Designing an antibody Fv against a DUF4160 protein

The target is a DUF4160 domain-containing protein from Pseudomonadota, possibly just one domain of it.

Target sequence: MPTIVKLGNIAIRMFANDHNPPHFHIVSGKQQMSVLLSDFSPLVGSMNRKSLAIALEWAAQNKGRLNDEWQRLNP

Starting antibody: VH: QVQLVQSGAEMKKPGASVKVSCKASGYDLFFFIIHWVRQAPGQGLEWMGWIYIIIGLENYAQKFQDWVTMTRDTSINTAYMELRLRSDDTAVYYCARRKYYGGSRVLADWGQGTLVTVSS VL: DIQMTQSPSFLSASVGDRVTITCRASQGIGKNLAWYQQKPGKAPKLLIYAASSLGRGVPSRFGGSGSGTEFTLTISSLQPEDFATYYCQQNIGEILTFGPGTKVEIK

Modelled complex:
């Protein structure tokens, strides 16, 4: 599972050959949450407030990069 | 059950602003995406936009882009919609919580609505 | 923007009748369609999501079908409490669009 970026102890990751709709994973320690790429809706899992805010602020500024990675990993 | 309780009815003049509140109870608003929807008397539902509470990310219907501001105050578990009123903005204004069910974005929980009456 | 239409605009039916309401999208939306019921003076209530799945607590007399651009809401046996306006709503993207509504009157 490729790591797209590390933000301190937070990783944003994306699976290859994954199911639609486009989504990514936020990982912080033992916590993991999958998030819809289009509007960042939480899908599965849990995340503490601070880590979630950091990850989603990065994702909002880097949505184009995340879309490109989804297309590359899930053609 | 999430309950969304909105502020009371308001009577305003054209050119005034109104700020409608939407307070969540029994659940932390921080994790919500809140939509605002209005309904003029005798008319259909009109989607205005949404705010993702965590990061303050906003998305407005094009019609409302310059007239509506959506904000939040997580310390009191409350979302807000502020509108600079025109004479034809009399409507009931609803807040609604978006949920993601079966791959679909739905407005699952609705506030009771806030009547805003604009009279000259 | 995706435009939504509904037909009929209103209908009158007797208790026990089968009622069908049609919703049409201006472009394909897959199964990304919801139906809402609104009774006079009340907030809308979710009935159907993902075109055909019943919302929580929704009676089984309600059913949804369709995909792409054409969708139906069916009430298999109309009850007095079903007097309401019904709205479809596309939700394929970040921007939501409601249909104009169908008002159902009980004869």
């Amino acid at each position: 599972m490729p790591t797209i970026v590390k933000l301190g102890n937070i990783a944003i990751r994306m699976f290859a050959n994954d199911h639609n709709p486009p989504h990514f994973h936020i990982v912080s320690g033992k916590q993991q949450m999958s998030v819809l790429l289009s509007d960042f809706s939480p899908l599965v899992g849990s995340m503490n407030r601070k880590s979630l805010a950091i990850a989603l602020e990065w994702a909002a500024q880097n949505k184009g990069r995340l879309n490109d990675e989804w297309q590359r990993l899930n053609p | 059950q999430v309950q969304l309780v909105q502020s009371g009815a308001e009577m305003k003049k054209p050119g005034a602003s109104v700020k409608v509140s939407c307070k969540a109870s029994g659940y932390d608003l921080f994790f919500f995406i809140i939509h605002w929807v209005r309904q003029a008397p005798g008319q259909g539902l009109e989607w205005m936009g949404w705010i993702y509470i965590i990061i303050g990310l906003e998305n407005y219907a094009q019609k409302f882009q310059d007239w509506v501001t959506m904000t939040r105050d997580t310390s009191i578990n409350t979302a807000y919609m502020e509108l600079r009123l025109r004479s034809d903005d009399t409507a009931v204004y609803y807040c609604a919580r978006r949920k993601y069910y079966g791959g679909s974005r739905v407005l699952a929980d609705w506030g009771q609505g806030t009547l805003v009456t604009v009279s000259s | 923007d995706i435009q939504m239409t509904q037909s009929p605009s209103f209908l009158s039916a007797s208790v026990g009748d089968r009622v069908t309401i049609t919703c049409r999208a201006s472009q394909g939306i897959g199964k990304n369609l919801a139906w809402y019921q609104q009774k006079p003076g009340k907030a809308p209530k979710l009935l159907i999501y993902a075109a055909s799945s019943l919302g929580r607590g929704v009676p089984s007399r309600f059913g949804g079908s369709g995909s792409g651009t054409e969708f139906t809401l069916t009430i298999s046996s109309l009850q007095p409490e079903d007097f309401a306006t019904y709205y479809c709503q596309q939700n394929i993207g970040e921007i939501l669009t409601f249909g104009p509504g169908t008002k159902v009157e009980i004869k």

The site spans a strand bearing Leu36, a loop from Ser38 to Met47, and a helical stretch from Arg49 to Lys63, mixing hydrophobic side chains with charged ones. Residues marked VH or VL belong to the antibody, and all others to the target. Numbering runs sequentially along each chain.

All structures and outcomes here are computed predictions, not measurements. Each step is compared with the best design so far, initially the starting antibody.

Step 1. Problem: Is VH Phe30Glu + VL Glu94Tyr predicted to bind more strongly or more weakly? Solution: Neither; about equally. VH Glu30 only grazes Arg49, where the phenylalanine packed, and VH Asp28 loses its salt bridge to that arginine. VL Tyr94 gives up the Lys63 salt bridge and brushes Ser38 and Asp39. The contacts do not explain why these losses cost so little. The starting design stays.

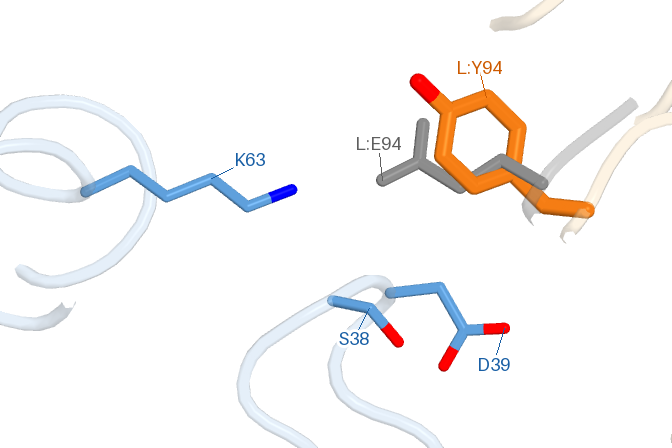
VL Glu94Tyr near Ser38, Asp39 and Lys63, with the old side chain gray, the new one orange and target residues blue. Only one of the repeated predictions is pictured each time, with dashes for its possible hydrogen bonds; only those that persist from model to model count as bonds in the text.

Step 2. Problem: If we introduce VH Arg98Tyr + VH Tyr100Lys, should we expect improvement? Solution: No, expect a decline. VH Arg98 formed a salt bridge with Asp39, and VH Tyr100 lay against Leu36 and Leu43. The variant cannot be placed reliably, so either loss could be responsible. Both changes are dropped.

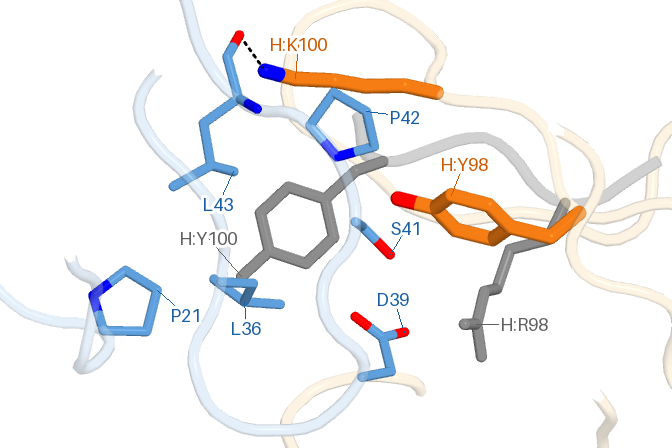
VH Arg98Tyr + VH Tyr100Lys with Leu36, Asp39 and Leu43.

Step 3. Problem: Is VH Ile54Ala worth keeping? Solution: Yes, predicted binding improves greatly. The isoleucine in CDR-H2 pressed against Leu52 and Ala53, which alanine scarcely reaches. However, VH Phe30 now meets Leu52, and VH Ile55 meets Ala53. The smaller side chain probably lets its neighbors settle against the helix. This becomes the best design so far.

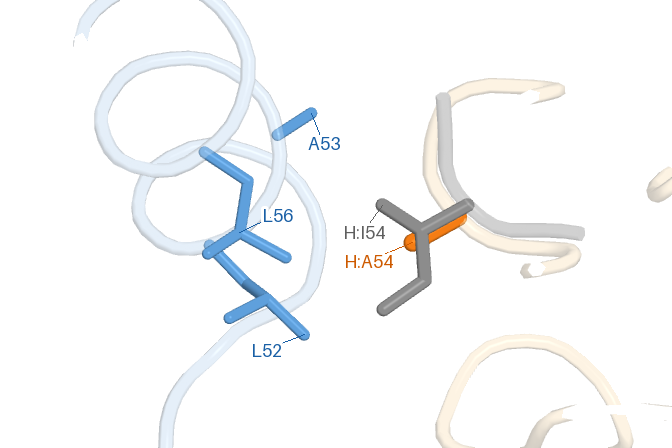
VH Ile54Ala beside Leu52, Ala53 and Leu56.

Step 4. Problem: Would VH Phe31Asp + VH Tyr52Arg help or hurt? Solution: Hurt, the prediction says. VH Phe31 packed against Arg49 and Leu52, whereas aspartate only skims Pro42, Met47 and Leu52. VH Arg52 retains the packing and backbone hydrogen bond at Phe40 but loses Leu56. Charges may suit this hydrophobic surface poorly, despite new packing by VH Phe32, VH Ile33 and VH Ala54. Neither change is kept.

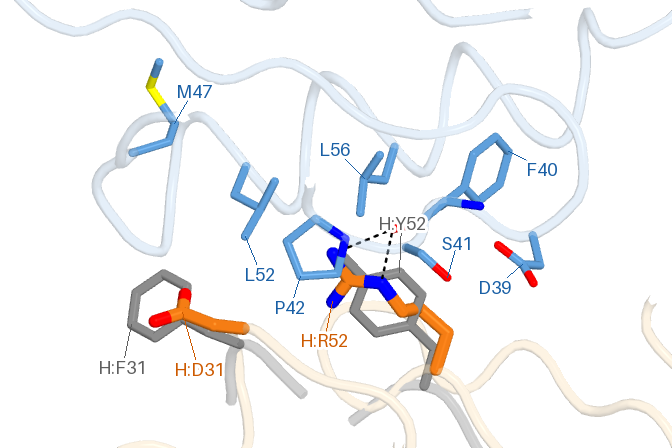
VH Phe31Asp + VH Tyr52Arg among Phe40, Pro42, Met47, Leu52 and Leu56.

Step 5. Problem: Imagine the best design so far with only VH Tyr100Lys added. How does its predicted affinity compare? Solution: It is much lower. The CDR-H3 ring covered Leu36 and Leu43, while lysine barely reaches Leu43. VH Phe30 also leaves Leu52, and VL Glu94 leaves Asp39. A flexible, charged chain seems a poor replacement for the ring in this setting, and the change is set aside.

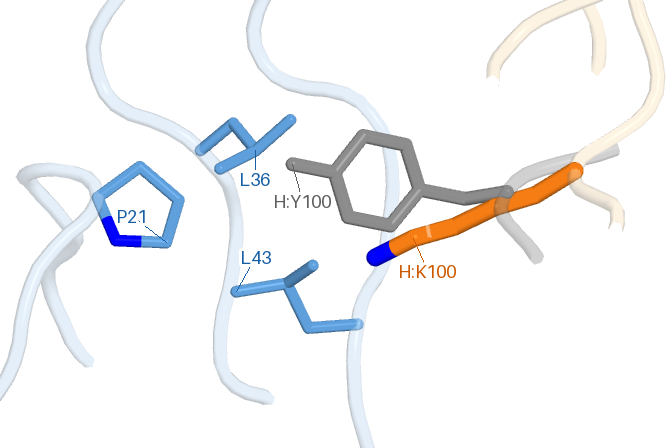
VH Tyr100Lys next to Pro21, Leu36 and Leu43.

Step 6. Problem: Is modelled binding stronger or weaker with VH Ile55Leu + VH Leu57Tyr? Solution: Much weaker. VH Ile55 spanned Ala53, Leu56 and Glu57, but leucine holds only Leu56. VH Tyr57 loses the leucine's packing on Phe40 and just grazes Ala60. Both replacements are largely hydrophobic, so shape is the likely problem. The pair is discarded.

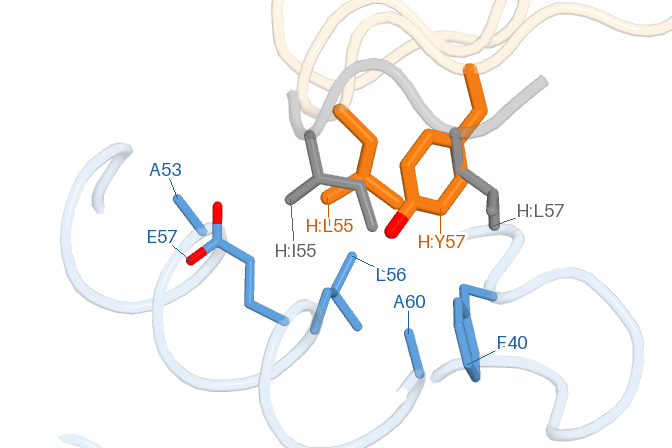
VH Ile55Leu + VH Leu57Tyr facing Phe40, Ala53, Leu56, Glu57 and Ala60.

Step 7. Problem: Should we expect VH Tyr52Gln + VH Tyr100Lys to improve the binder? Solution: Yes, improvement is expected. VH Gln52 keeps the packing and backbone hydrogen bond at Phe40 but releases Leu56. VH Lys100 trades the ring's packing for light contact with Leu43 and Val44. VH Ile33 gains Asp39 and Ser41, and VH Ile55 gains Phe40. VH Arg105 loses its Ser38 hydrogen bond, and VL Glu94 parts from Asp39 and Lys63. Only the glutamine distinguishes this variant from step 5, so it makes the difference alongside the lysine, perhaps by giving neighbors room. Both changes carry forward.

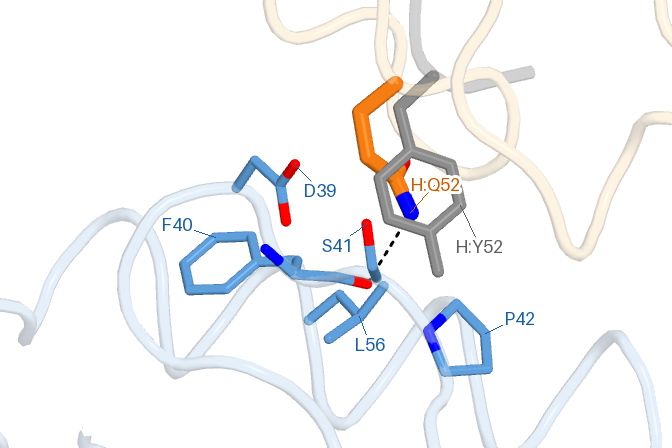
VH Tyr52Gln with Asp39, Phe40, Ser41 and Leu56.

Step 8. Problem: Would VH Ile55Trp be worth adopting? Solution: No, predicted binding falls sharply. The isoleucine nestles among Phe40, Ala53, Leu56 and Glu57, and with tryptophan no dependable complex emerges. The large ring plausibly overfills that space, so isoleucine stays.

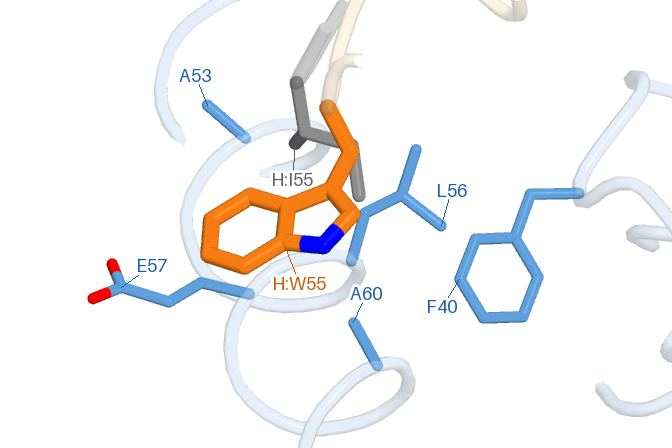
VH Ile55Trp amid Phe40, Ala53, Leu56 and Glu57.

Step 9. Problem: Does VH Phe31Met help or hurt the modelled interaction? Solution: It hurts badly. The CDR-H1 ring rested on Arg49 and Leu52, and without it the antibody's placement is uncertain. Methionine is hydrophobic too, which suggests that a flat, rigid ring matters here. The change is rejected.

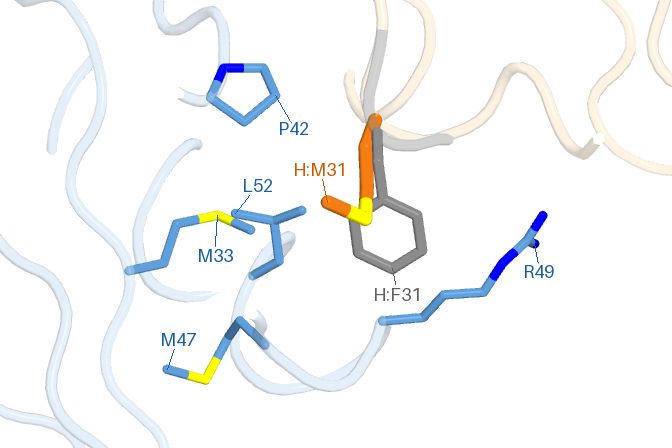
VH Phe31Met near Met33, Met47, Arg49 and Leu52.

Step 10. Problem: How does predicted affinity compare in a version carrying VH Phe30Leu + VH Phe31Ser? Solution: It is far lower. Both rings lay against Arg49 and Leu52, and the variant yields no trustworthy arrangement. Losing the ring at VH 31 could be enough, as in step 9, so the leucine's share is unknown. Both phenylalanines remain.

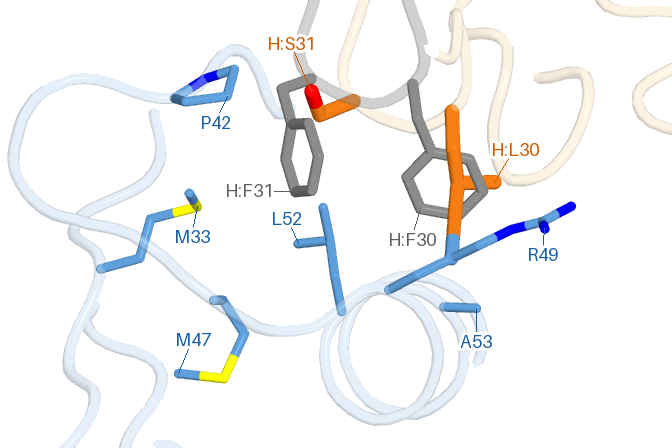
VH Phe30Leu + VH Phe31Ser by Met47, Arg49, Leu52 and Ala53.

Step 11. Problem: Is VH Ile55Lys expected to make binding stronger or weaker? Solution: Much weaker. Lysine could in principle pair with Glu57, but the prediction finds no reliable way to dock it. It probably cannot replace isoleucine's compact packing against Phe40, Ala53 and Leu56. The change is dropped.

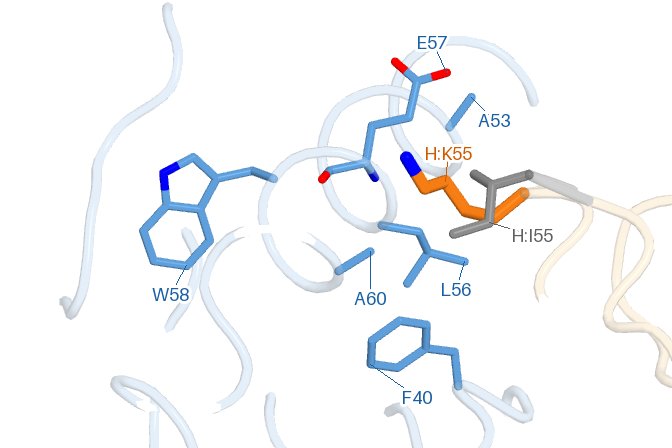
VH Ile55Lys, laid onto the earlier design's pose, with Phe40, Ala53, Leu56 and Glu57.

Step 12. Problem: If we introduce VH Phe31Tyr + VH Leu57Ala, should we expect a gain? Solution: No, expect a decline. VH Tyr31 keeps Leu52 and adds a hydrogen bond to the Met47 backbone, but no longer packs on Arg49. VH Ala57 loses Phe40 and finds no steady partner, while VH Ile33 slips off Ser41. Uncovering Phe40 may be the cost, though the pair cannot prove it. Neither is kept.

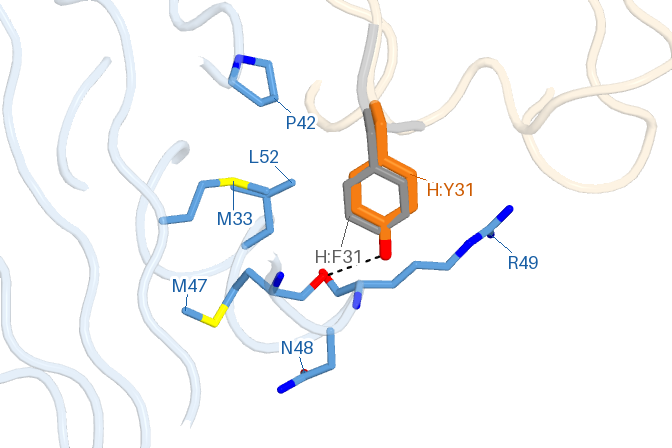
VH Phe31Tyr alongside Met47, Arg49 and Leu52.

Step 13. Problem: Is VH Phe30Ile + VH Leu57Phe worth keeping? Solution: No, computed binding drops steeply. VH Phe30 packed on Arg49 and Leu52, and VH Leu57 on Phe40. The variant's position on the target is unresolved. Either new shape may fit poorly despite being hydrophobic, and both are abandoned.

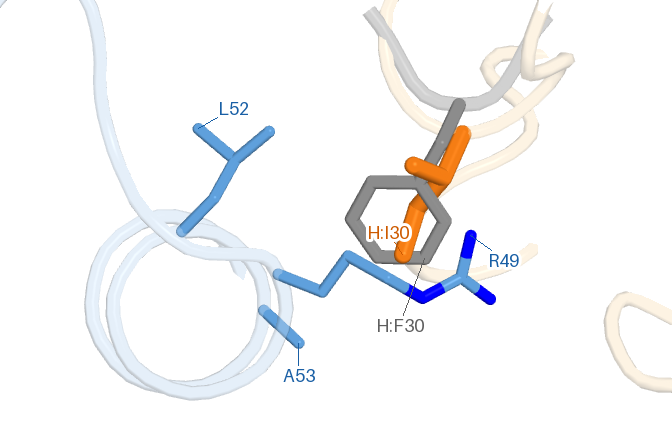
VH Phe30Ile near Arg49, Leu52 and Ala53.

Step 14. Problem: Would VH Ile33Asn + VH Arg105Leu help or hurt? Solution: Help, by prediction. VH Ile33 merely packed against Asp39 and Ser41, whereas asparagine hydrogen-bonds to the side chain and backbone of Asp39. VH Leu105 gives up arginine's Asp39 salt bridge and Ser41 hydrogen bond, but packs on Leu36 and Ser41. VH Phe32 gains Pro42, VH Lys100 settles on Leu43, and VL Glu94 regains its Lys63 salt bridge, although VH Gln52 leaves Phe40. An amide by the aspartate and a leucine by Leu36 seem well matched, but neither can be credited alone. This is now the best design so far.

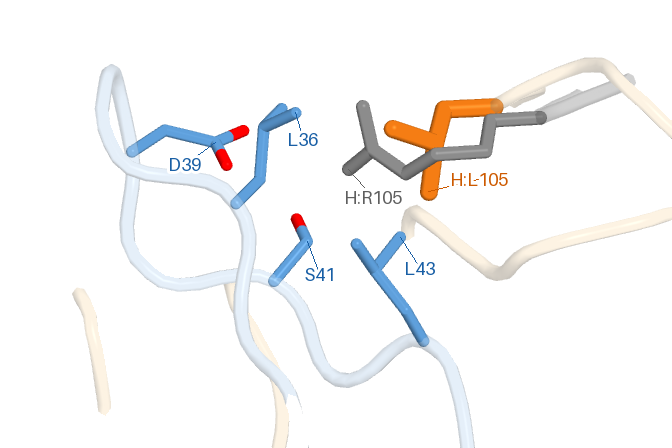
VH Arg105Leu with Leu36, Asp39, Ser41 and Leu43.

Step 15. Problem: Imagine adding VH Ile55Ala + VH Leu57Trp. How does modelled affinity compare? Solution: It is much lower. VH Ala55 keeps Leu56 but loses Ala53 and Glu57. VH Trp57 spreads beyond Phe40 to Ser38, Asp39, Ala60 and Lys63, and VH Phe30, VH Asn33 and VH Gln52 gain packing too. Broader contact apparently does not make up for losing isoleucine's fit, though the tryptophan may itself be harmful. The pair is discarded.

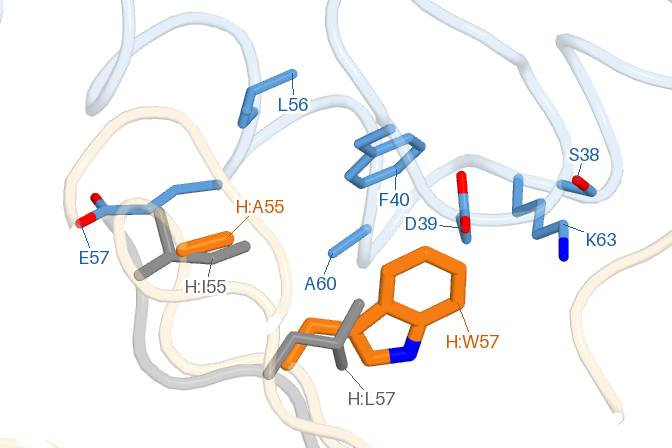
VH Ile55Ala + VH Leu57Trp against Asp39, Phe40, Leu56, Ala60 and Lys63.

Step 16. Problem: Is predicted binding stronger or weaker with VH Phe31Tyr + VH Lys99Thr? Solution: Neither; about equal. VH Tyr31 keeps Leu52 and exchanges packing on Met33 and Met47 for a hydrogen bond to the Met47 backbone. VH 99 has no stable target contact before or after. Tyrosine thus seems tolerable, pointing to VH Leu57Ala as the likelier cause in step 12, although the backgrounds differ. Neither change is adopted.

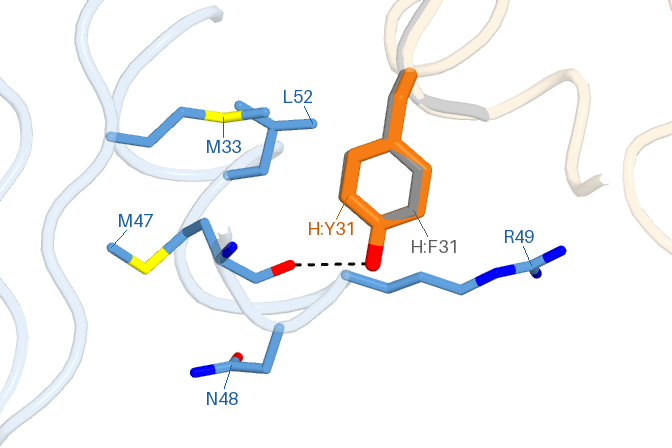
VH Phe31Tyr beside Met33, Met47 and Leu52.

The best design overall comes from step 14 and carries VH Ile33Asn + VH Tyr52Gln + VH Ile54Ala + VH Tyr100Lys + VH Arg105Leu. It is predicted to bind far better than the start, with a confidently modelled interface.

Final sequence: VH: QVQLVQSGAEMKKPGASVKVSCKASGYDLFFFNIHWVRQAPGQGLEWMGWIQIAIGLENYAQKFQDWVTMTRDTSINTAYMELRLRSDDTAVYYCARRKKYGGSLVLADWGQGTLVTVSS VL: DIQMTQSPSFLSASVGDRVTITCRASQGIGKNLAWYQQKPGKAPKLLIYAASSLGRGVPSRFGGSGSGTEFTLTISSLQPEDFATYYCQQNIGEILTFGPGTKVEIK

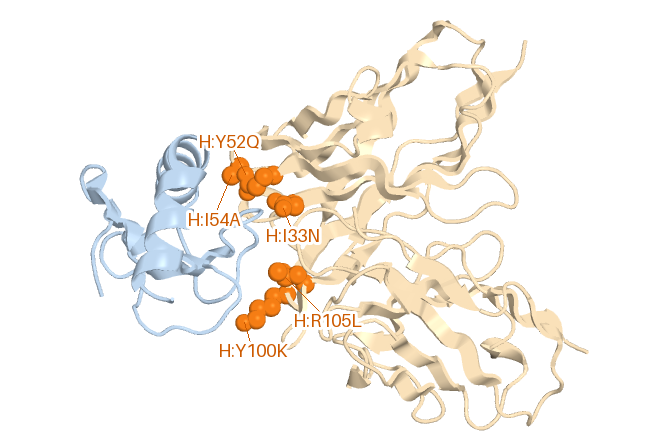
The whole final complex, with the target pale blue, the binder pale orange and side chains that differ from the start as orange spheres.

What does this target want from a binder? Along the helix, the predictions favor closely fitted hydrophobic side chains: an aromatic ring at VH 31 against Met33, Met47 and Leu52, isoleucine at VH 55 against Ala53, Leu56 and Glu57, and a small residue at VH 54. VH Phe30 on Arg49 and Leu52, and VH Leu57 on Phe40, also look worth retaining, though they are only ever replaced in pairs.

Around Asp39, the predictions favor polar partners, VH Asn33 and VH Arg98, with VH Trp50 packed alongside and VH Leu105 covering nearby Leu36. Salt bridges from VH Asp28 to Arg49 and VL Glu94 to Lys63 complete the interface, though step 1 suggests they are less critical.

The predictions argue against bulk at VH 54, removing the ring at VH 31, reshaping or charging VH 55, and introducing VH Lys100 without VH Gln52.